Target: RNA polymerase subunit sigma-70, from Actinomycetes (the sequence may be one domain of it).

Target sequence: MARGYQREFEEFVRRASDRLVRTAYLLSGDRGHAEDIAQTALLRTARRWRAARRDPDAYARRVVVNLTKDRWRGLSRQPAEAVLDVDVAVPVHDGLAERDELLRAVRLLPAGQQAVLVLRYFDDLSVADTAAALGCSAGTVKSQTARALDRLRSALIEKENADVDR

Starting binder, the first reference: MLLKLIDFLIENHDKEPEELKKEFIKFAKENKEYYINHPKSPFGYLREALGLTAEELVKIVKE

The predicted pose of the binder on its target:
Amino acid sequence: MARGYQREFEEFVRRASDRLVRTAYLLSGDRGHAEDIAQTALLRTARRWRAARRDPDAYARRVVVNLTKDRWRGLSRQPAEAVLDVDVAVPVHDGLAERDELLRAVRLLPAGQQAVLVLRYFDDLSVADTAAALGCSAGTVKSQTARALDRLRSALIEKENADVDR
Amino acid sequence: MLLKLIDFLIENHDKEPEELKKEFIKFAKENKEYYINHPKSPFGYLREALGLTAEELVKIVKE
């Protein structure tokens, strides 16, 4: 019985699609691929909607994480340079430069640390939910979070010093 | 201000989402002059993830 499921899924898509694209963008560093990844995640969620509807956000997010792991691990040398600046939709004059600086610094972290930061602080997942999405232990999430934040802080300090010295 | 936010995250890296939101509101109130003038900064993605619009944040820090 798919009665009602199509409307329920359509409502999920409306509320979740922008966040899924954002998560894919932050994990891949490429806006064009991010939209394709999010669309793939939504299609897979639709195909399994009866099972996925218990927690469709978690289901779709896991698809996004898995698709981006394969992509950036295979393309680890892909620069995350100005791609993130290209097309900021909309009304975001405030904080735009800081967003780009933070995202550039995140792109320079090891892949596991990037993933932890995105899930913990861009998607606001708990340690446990982050561990489930990444297929690792809660202890690994905690340690990688701490290391990622320390590296991020150091990179931002170095950037500020470089800007002053110009 | 971005470095202050990173230090905040370091101090609260073990907090669950609900507690992190409460701690972020305290942090924003401690920096209210900044957030009144720059409610979408320094990292608007975190605020959005915590379920706060820029307008809500300004209202909260003014209280």
């Amino acid at each position: 019985m798919a009665r009602g499921y199509q409307r329920e899924f359509e409502e999920f898509v409306r509320r979740a699609s922008d966040r899924l694209v954002r998560t894919a963008y932050l994990l891949s560093g490429d806006r064009g691929h991010a939209e394709d990844i999010a669309q793939t995640a939504l299609l897979r969620t639709a195909r399994r909607w009866r099972a996925a509807r218990r927690d469709p956000d978690a289901y779709a997010r896991r698809v996004v994480v898995n698709l981006t792991k394969d992509r950036w691990r295979g393309l680890s040398r892909q620069p995350a340079e100005a791609v993130l600046d290209v097309d900021v939709a909309v009304p975001v004059h405030d904080g735009l430069a800081e967003r780009d600086e933070l995202l550039r610094a995140v792109r320079l972290l090891p892949a596991g640390q990037q993933a932890v930061l995105v899930l913990r602080y861009f998607d606001d997942l708990s340690v446990a939910d982050t561990a489930a999405a990444l297929g690792c232990s809660a202890g690994t999430v905690k340690s990688q979070t701490a290391r990622a934040l320390d590296r991020l802080r150091s990179a931002l300090i170095e950037k500020e010093n470089a800007d002053v010295d110009r | 201000m971005l470095l202050k936010l990173i230090d905040f995250l370091i101090e609260n890296h073990d907090k669950e989402p609900e507690e992190l939101k409460k701690e972020f509101i305290k942090f924003a109130k401690e920096n209210k002059e900044y957030y009144i003038n720059h409610p979408k900064s320094p990292f608007g993605y975190l605020r959005e993830a915590l379920g706060l619009t820029a307008e809500e944040l300004v209202k909260i820090v003014k209280e």

Every structure and every binding outcome described here was computed by a structure prediction model; none was measured.

### Design 1: positions 3 and 17

Should the design carrying leucine 3 to threonine and proline 17 to tyrosine be considered a gain-of-binding variant?

No, it is predicted to lose binding, and by a large margin, so the reference stays. In the reference, the binder's Leu3, on helix 1, packs against the target's Leu156 and Ile157, while Pro17, at helix 2, rests on Asp124 and Ser126. The model finds no reliable placement for the new design, so its contacts cannot be read. Threonine is smaller and more polar than leucine, which probably suits this greasy patch less well, but the two substitutions are not separated.

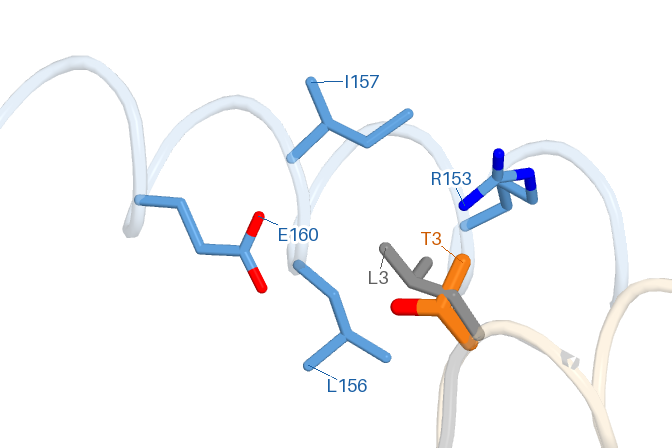
Leucine 3 to threonine, with the old side chain in gray, the new one in orange and target residues, including Leu156 and Ile157, in blue. These views use one predicted model apiece and draw its polar contacts as dashes; only those that persist from model to model count as bonds in the text.

### Design 2: position 13

Is the histidine 13 to phenylalanine variant a poorer binder of the target than the reference?

Yes, a poorer binder by prediction, and the reference is kept. Residue 13 lies in the loop after helix 1, where the histidine's backbone hydrogen-bonds to the target's Arg120. With phenylalanine the modelled placement is too uncertain to show whether that bond survives. One possible reason is that a bulky, nonpolar ring is a poor match for the surroundings of a charged arginine.

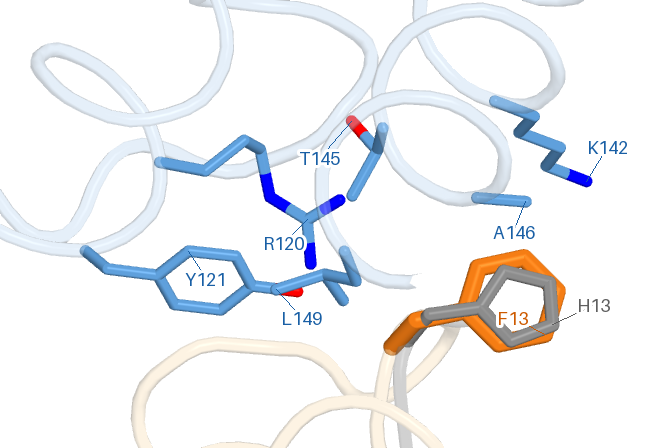
Histidine 13 to phenylalanine, near the target's Arg120, Ala146 and Leu149.

### Design 3: positions 9 and 46

It would be good to learn whether leucine 9 to isoleucine together with leucine 46 to phenylalanine is expected to keep, gain or lose binding.

It is likely to lose binding, with a large predicted drop, and the reference does not change. Leu9 on helix 1 packs on the target's Tyr121 and Leu149; Leu46 on helix 3 also packs on Tyr121. Both replacements are still hydrophobic, so greasiness alone is not enough. Shape may matter where two side chains share one tyrosine, though no dependable pose is available to confirm it or to say which substitution costs more.

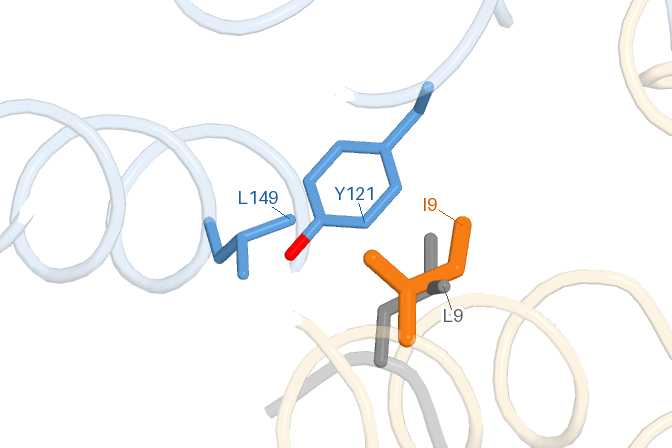
Leucine 9 to isoleucine, beside the target's Tyr121 and Leu149.

### Design 4: positions 3 and 49

Does combining leucine 3 to phenylalanine with alanine 49 to arginine enhance binding of the binder to the target?

No, it is predicted to reduce binding severely, and the reference remains. Leu3 packs on Leu156 and Ile157, and the small Ala49 on helix 3 sits against the target's Phe122. The model does not settle on a pose for the new pair. Arginine is long and charged, so it is probably hard to fit where alanine sits against an aromatic ring; the share owed to phenylalanine 3 is unknown.

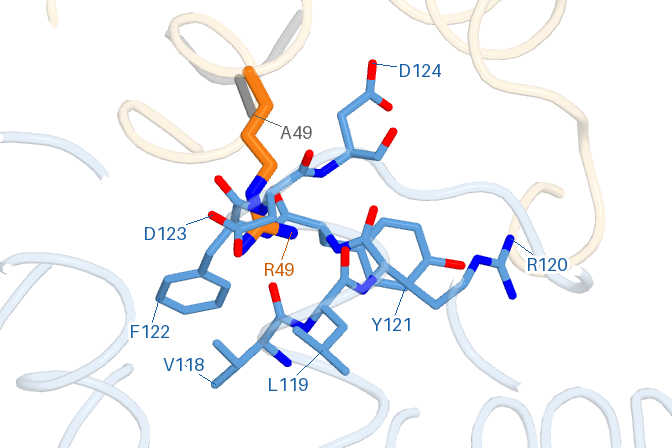
Alanine 49 to arginine, laid onto the earlier design's pose, near the target's Tyr121, Phe122 and Asp124.

### Design 5: positions 34 and 45

Should tyrosine 34 to glutamate with tyrosine 45 to isoleucine be considered a gain-of-binding variant?

No, binding is predicted to be neutral, and the reference is retained. Tyr34 on helix 2 only grazes the target's Glu98, and glutamate makes no lasting contact. Tyr45 on helix 3 packs on Arg22, Arg99, Leu103 and Phe122; isoleucine, being smaller, keeps only Arg99 and Phe122. Phe43 and Leu46 also lose packing, while Lys40 reaches Leu96 and Pro42 reaches Arg99 and Leu102. These new contacts may offset the lost ones.

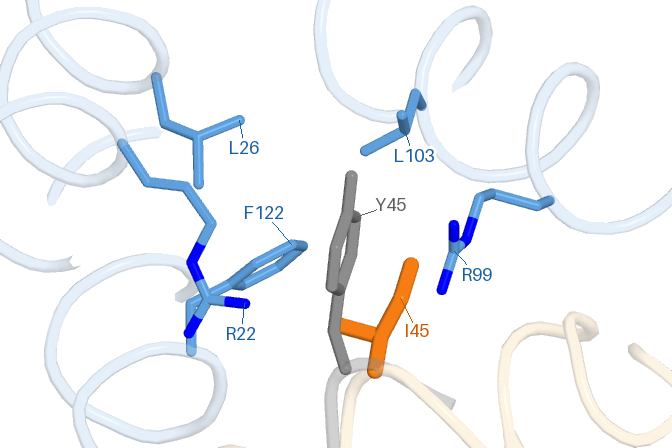
Tyrosine 45 to isoleucine, among the target's Arg22, Arg99, Leu103 and Phe122.

### Design 6: position 9

Is the leucine 9 to alanine variant a poorer binder of the target than the reference?

Yes, much poorer by prediction, so the reference stands. This substitution comes alone, which makes it informative. Leu9 fills space against Tyr121 and Leu149, and alanine leaves most of that side chain out. The loss of hydrophobic bulk is the likely cause, although the variant has no trustworthy modelled pose to inspect.

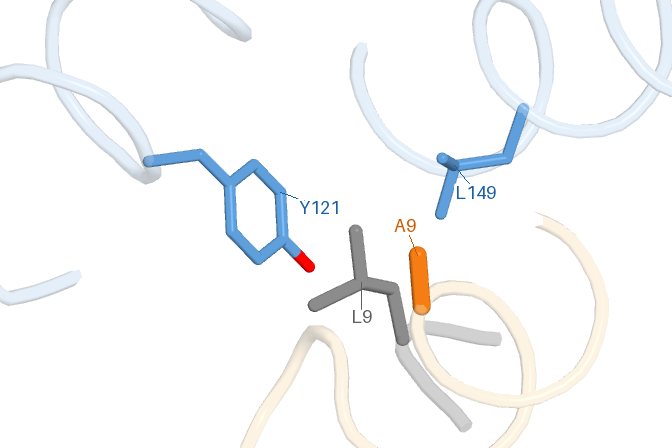
Leucine 9 to alanine, beside the target's Tyr121 and Leu149.

### Design 7: positions 6 and 9

Is isoleucine 6 to tryptophan plus leucine 9 to tyrosine expected to keep, gain or lose binding to the target?

It is likely to lose binding, again by a large predicted margin, and the reference is unchanged. Ile6 packs on the target's Leu152 and Arg153, one helical turn from Leu9 on helix 1. Both new side chains are larger and aromatic, and the model cannot place the result with confidence. Crowding along this face is a reasonable suspicion, but the two effects cannot be told apart.

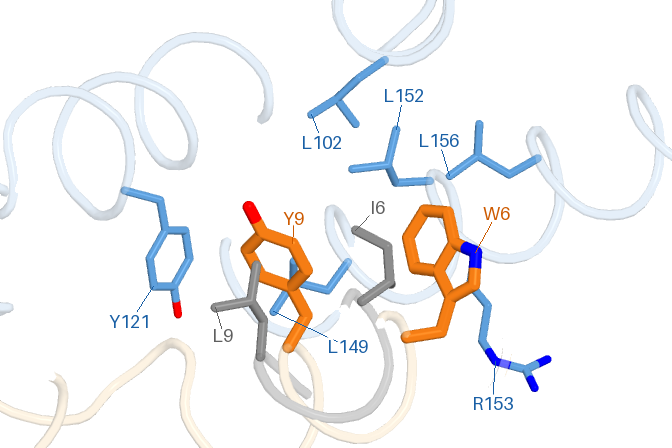
Isoleucine 6 to tryptophan and leucine 9 to tyrosine, laid onto the earlier design's pose, near the target's Tyr121, Leu149, Leu152 and Arg153.

### Design 8: positions 13 and 49

Does histidine 13 to lysine, made with alanine 49 to glycine, enhance binding of the binder to the target?

Yes, it is predicted to enhance binding, and this design becomes the new reference. Lys13 keeps the backbone hydrogen bond to Arg120 and adds packing on Ala146. Gly49 gives up alanine's packing on Phe122 and only brushes its surroundings. Nearby, Pro42 gains a backbone-to-backbone hydrogen bond with Glu101 and packs on it, while Tyr45 no longer packs on Arg22. Lysine's long chain may help by covering Ala146, but the gain belongs to the pair.

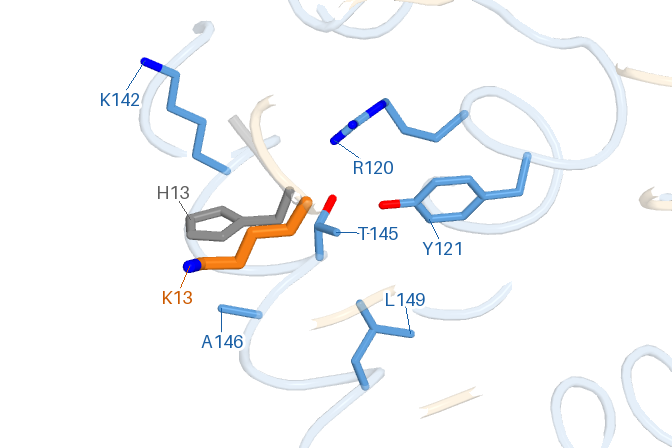
Histidine 13 to lysine, near the target's Arg120, Ala146 and Leu149.

### Design 9: positions 46 and 50

Should leucine 46 to glutamine with leucine 50 to lysine be considered a gain-of-binding variant?

No, it is predicted to lose binding heavily, and the reference from design 8 is kept. In that reference, Leu46 packs on Leu102, Tyr121 and Phe122, and Leu50, also on helix 3, lies only at the edge of Asp124. Neither replacement holds a steady contact. The whole binder shifts, and Pro42 loses its contacts with Glu101. Polar glutamine is probably a poor substitute for leucine in this hydrophobic pocket.

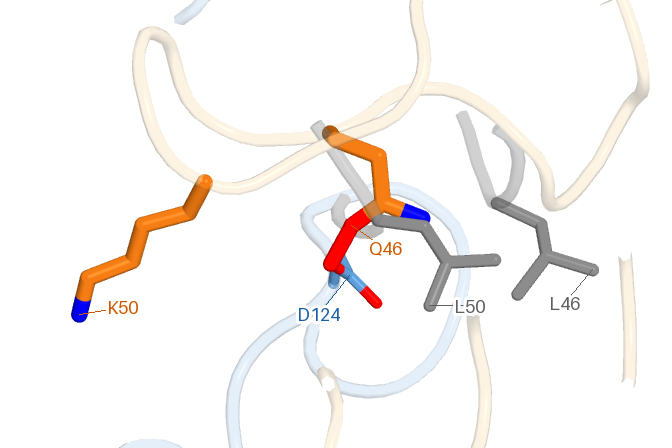
Leucine 46 to glutamine and leucine 50 to lysine, with the old binder laid onto the new pose, near the target's Asp124.

### Design 10: positions 2 and 43

Is the variant with leucine 2 to methionine and phenylalanine 43 to tyrosine a poorer binder of the target than the reference?

No, it is a better binder by prediction, and it becomes the new reference. Met2, at the start of helix 1, still packs on Leu102 and Leu156 but not on Glu101. Tyr43, in the loop before helix 3, likewise keeps Leu102 and drops Glu101. Leu3 gains packing on Arg153 as Leu5 loses Leu102. These modest exchanges do not clearly explain the gain, nor show which substitution brings it.

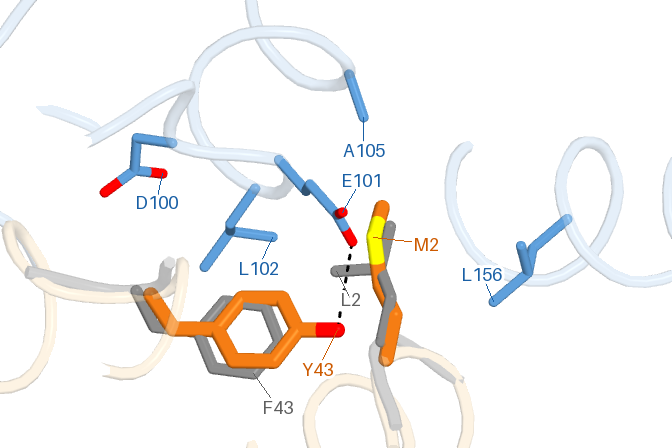
Leucine 2 to methionine and phenylalanine 43 to tyrosine, near the target's Glu101, Leu102 and Leu156.

### Design 11: position 17

Is proline 17 to phenylalanine expected to keep, gain or lose binding to the target?

It is likely to lose binding, and the reference stays with design 10. Pro17 packs on the target's Asp124 and Ser126; Phe17 keeps Asp124 but gives up Ser126. Here the position is tested alone. A large aromatic ring probably fits this polar loop less well than compact proline.

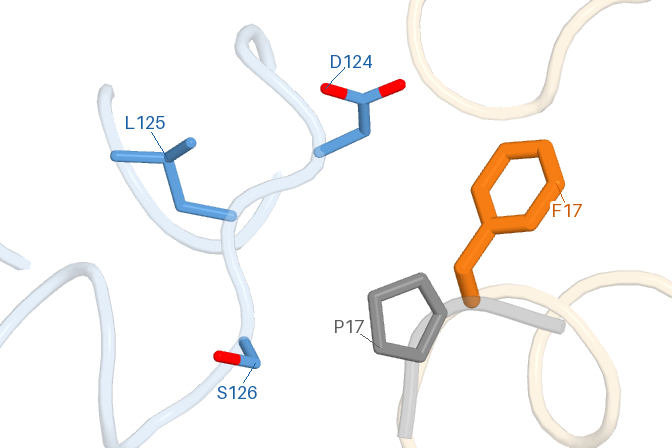
Proline 17 to phenylalanine, at the target's Asp124, Leu125 and Ser126.

### Design 12: positions 42 and 49

Does proline 42 to glycine, made with glycine 49 to serine, enhance binding of the binder to the target?

No, it is predicted to reduce binding, so the reference is retained. Gly42 preserves the backbone-to-backbone hydrogen bond with Glu101 but loses the packing. Ser49 gains contacts: its side chain hydrogen-bonds to the backbone of Tyr121 and it packs on Phe122. The extra contacts evidently do not rescue the pair. Glycine's missing side chain at 42 may be the cost, though serine's effect is not isolated.

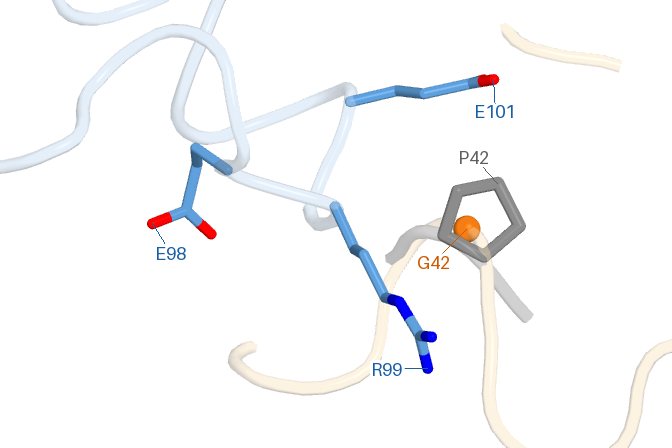
Proline 42 to glycine, near the target's Glu98, Arg99 and Glu101.

### Design 13: positions 5 and 48

Should leucine 5 to lysine with glutamate 48 to isoleucine be considered a gain-of-binding variant?

No, a large loss of binding is predicted, and the reference does not move. Leu5 on helix 1 has only a marginal contact with Leu102, which lysine loses. Glu48 on helix 3 forms a salt bridge with the target's Arg22; uncharged isoleucine cannot, and merely skims Arg19 and Phe122. Pro42 and Gly44 also lose their hydrogen bonds to Glu101 and Asp100. Losing the charge pair is a likely contributor, not a proven sole cause.

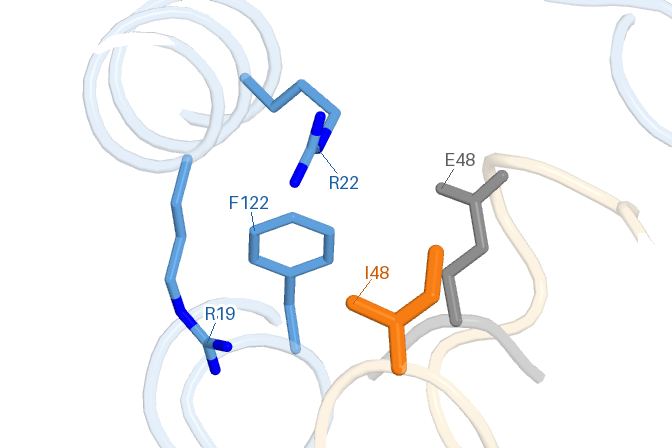
Glutamate 48 to isoleucine, near the target's Arg19, Arg22 and Phe122.

### Design 14: position 10

Is the isoleucine 10 to tyrosine variant a poorer binder of the target than the reference?

No, it is an equivalent binder by prediction, and the reference is kept. Ile10 on helix 1 packs on Leu149 and Arg153. Tyr10 holds on to Leu149 and exchanges Arg153 for Ala146. Tyrosine's ring probably supplies enough nonpolar surface to make up for the isoleucine.

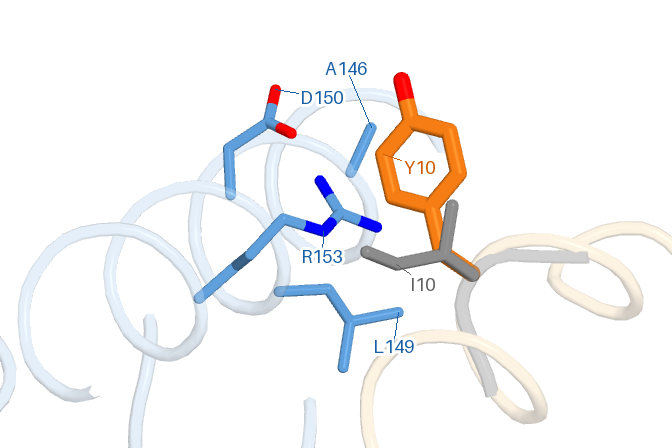
Isoleucine 10 to tyrosine, among the target's Ala146, Leu149 and Arg153.

### Design 15: positions 16 and 45

Is glutamate 16 to leucine together with tyrosine 45 to tryptophan expected to keep, gain or lose binding to the target?

It is likely to lose binding, with a large predicted drop, and the reference stays. Glu16, in the loop before helix 2, lightly touches Ser126 and Val127; Leu16 has no stable contact. Trp45 packs on more hydrophobic residues, among them Val106, Leu117 and Val118, but loses Leu103 and the backbone hydrogen bond to Asp100. Gly44 loses its own bond to Asp100, and Leu46 its packing on Leu102 and Phe122. Tryptophan's bulk may disturb these neighbours.

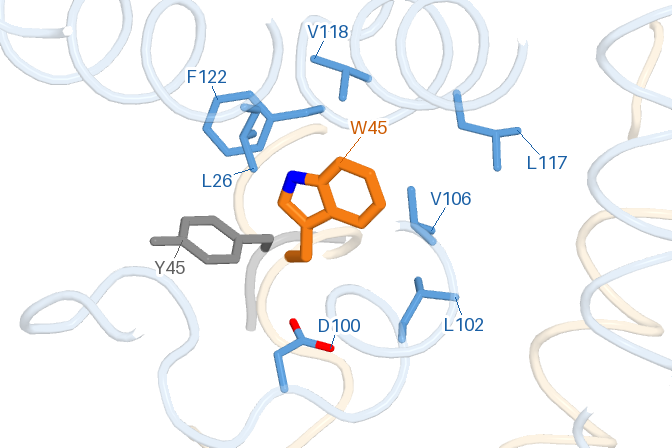
Tyrosine 45 to tryptophan, among the target's Leu26, Asp100, Leu102 and Phe122.

### Design 16: positions 2 and 17

Does methionine 2 to tryptophan, made with proline 17 to asparagine, enhance binding of the binder to the target?

No, it is predicted to reduce binding greatly, and the reference remains. Trp2 keeps Leu102 and Leu156 and adds Glu101. Asn17 replaces proline's packing on Asp124 and Ser126 with a side-chain hydrogen bond to the backbone of Asp124. Elsewhere, Lys13 loses its contacts with Arg120 and Ala146, and Pro42 its hydrogen bond with Glu101. Tryptophan's size may be part of the trouble, but the pair leaves this open.

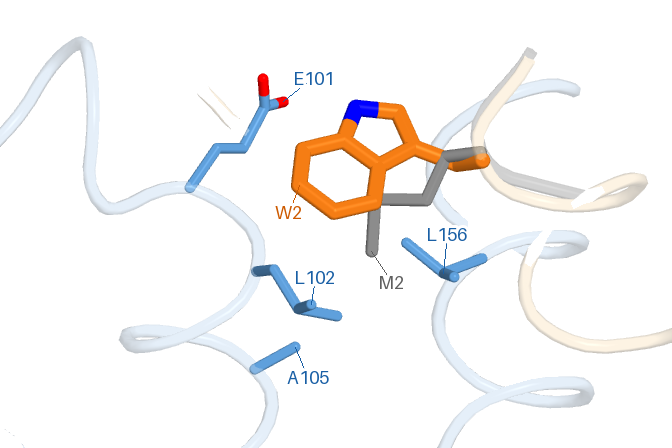
Methionine 2 to tryptophan, near the target's Glu101, Leu102 and Leu156.

### Design 17: position 41

Should serine 41 to asparagine be considered a gain-of-binding variant?

Yes, it is predicted to gain binding, and it becomes the reference. Residue 41 sits in the loop before helix 3 and has no steady contact with the target before or after the substitution. The contacts therefore do not explain the gain.

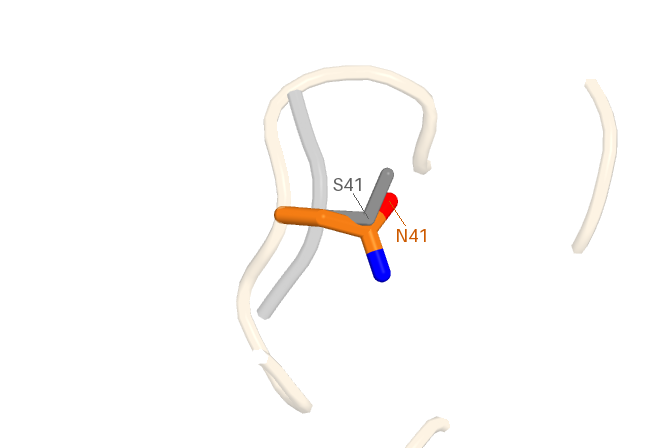
Serine 41 to asparagine, with no target residue close enough to be drawn.

### What this target wants from a binder

Design 17 is the best overall, with a large predicted improvement over the starting binder. It carries methionine 2, lysine 13, asparagine 41, tyrosine 43 and glycine 49.

Final sequence: MMLKLIDFLIENKDKEPEELKKEFIKFAKENKEYYINHPKNPYGYLREGLGLTAEELVKIVKE

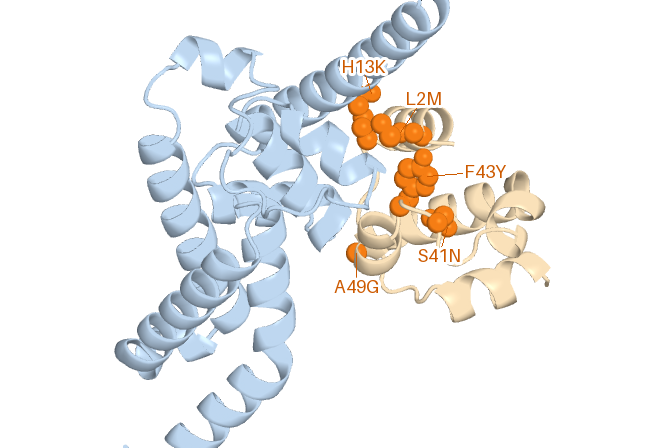
The whole final complex, with the target in pale blue, the binder in pale orange and the side chains that differ from the start as orange spheres.

The predictions favor a nonpolar face on helix 1, where positions 2, 3, 6, 9 and 10 meet the target's Leu149, Leu152, Arg153 and Leu156. Leucine 9 is the clearest requirement, since alanine alone costs a great deal. Position 10 tolerates tyrosine. Tryptophan at 2 or 6, and threonine or phenylalanine at 3, appear only in losing pairs, so they are best treated with caution.

On helix 3, leucine 46 suits the pocket of Leu102, Tyr121 and Phe122, and glutamate 48 answers Arg22. Aspartate 7 pairs similarly with Arg153 but is never varied. Position 45 is less settled: tyrosine serves well, isoleucine is neutral in a pair, and tryptophan is in a losing one. Position 49 seems to favor a small residue; glycine arrives with a gain, while arginine and serine come in losing pairs.

In the loops, lysine 13 is favored within its pair and phenylalanine is not. Proline 17 is preferred over phenylalanine, and proline 42 probably over glycine. Asparagine 41 is a reminder that a predicted gain need not come from a visible contact.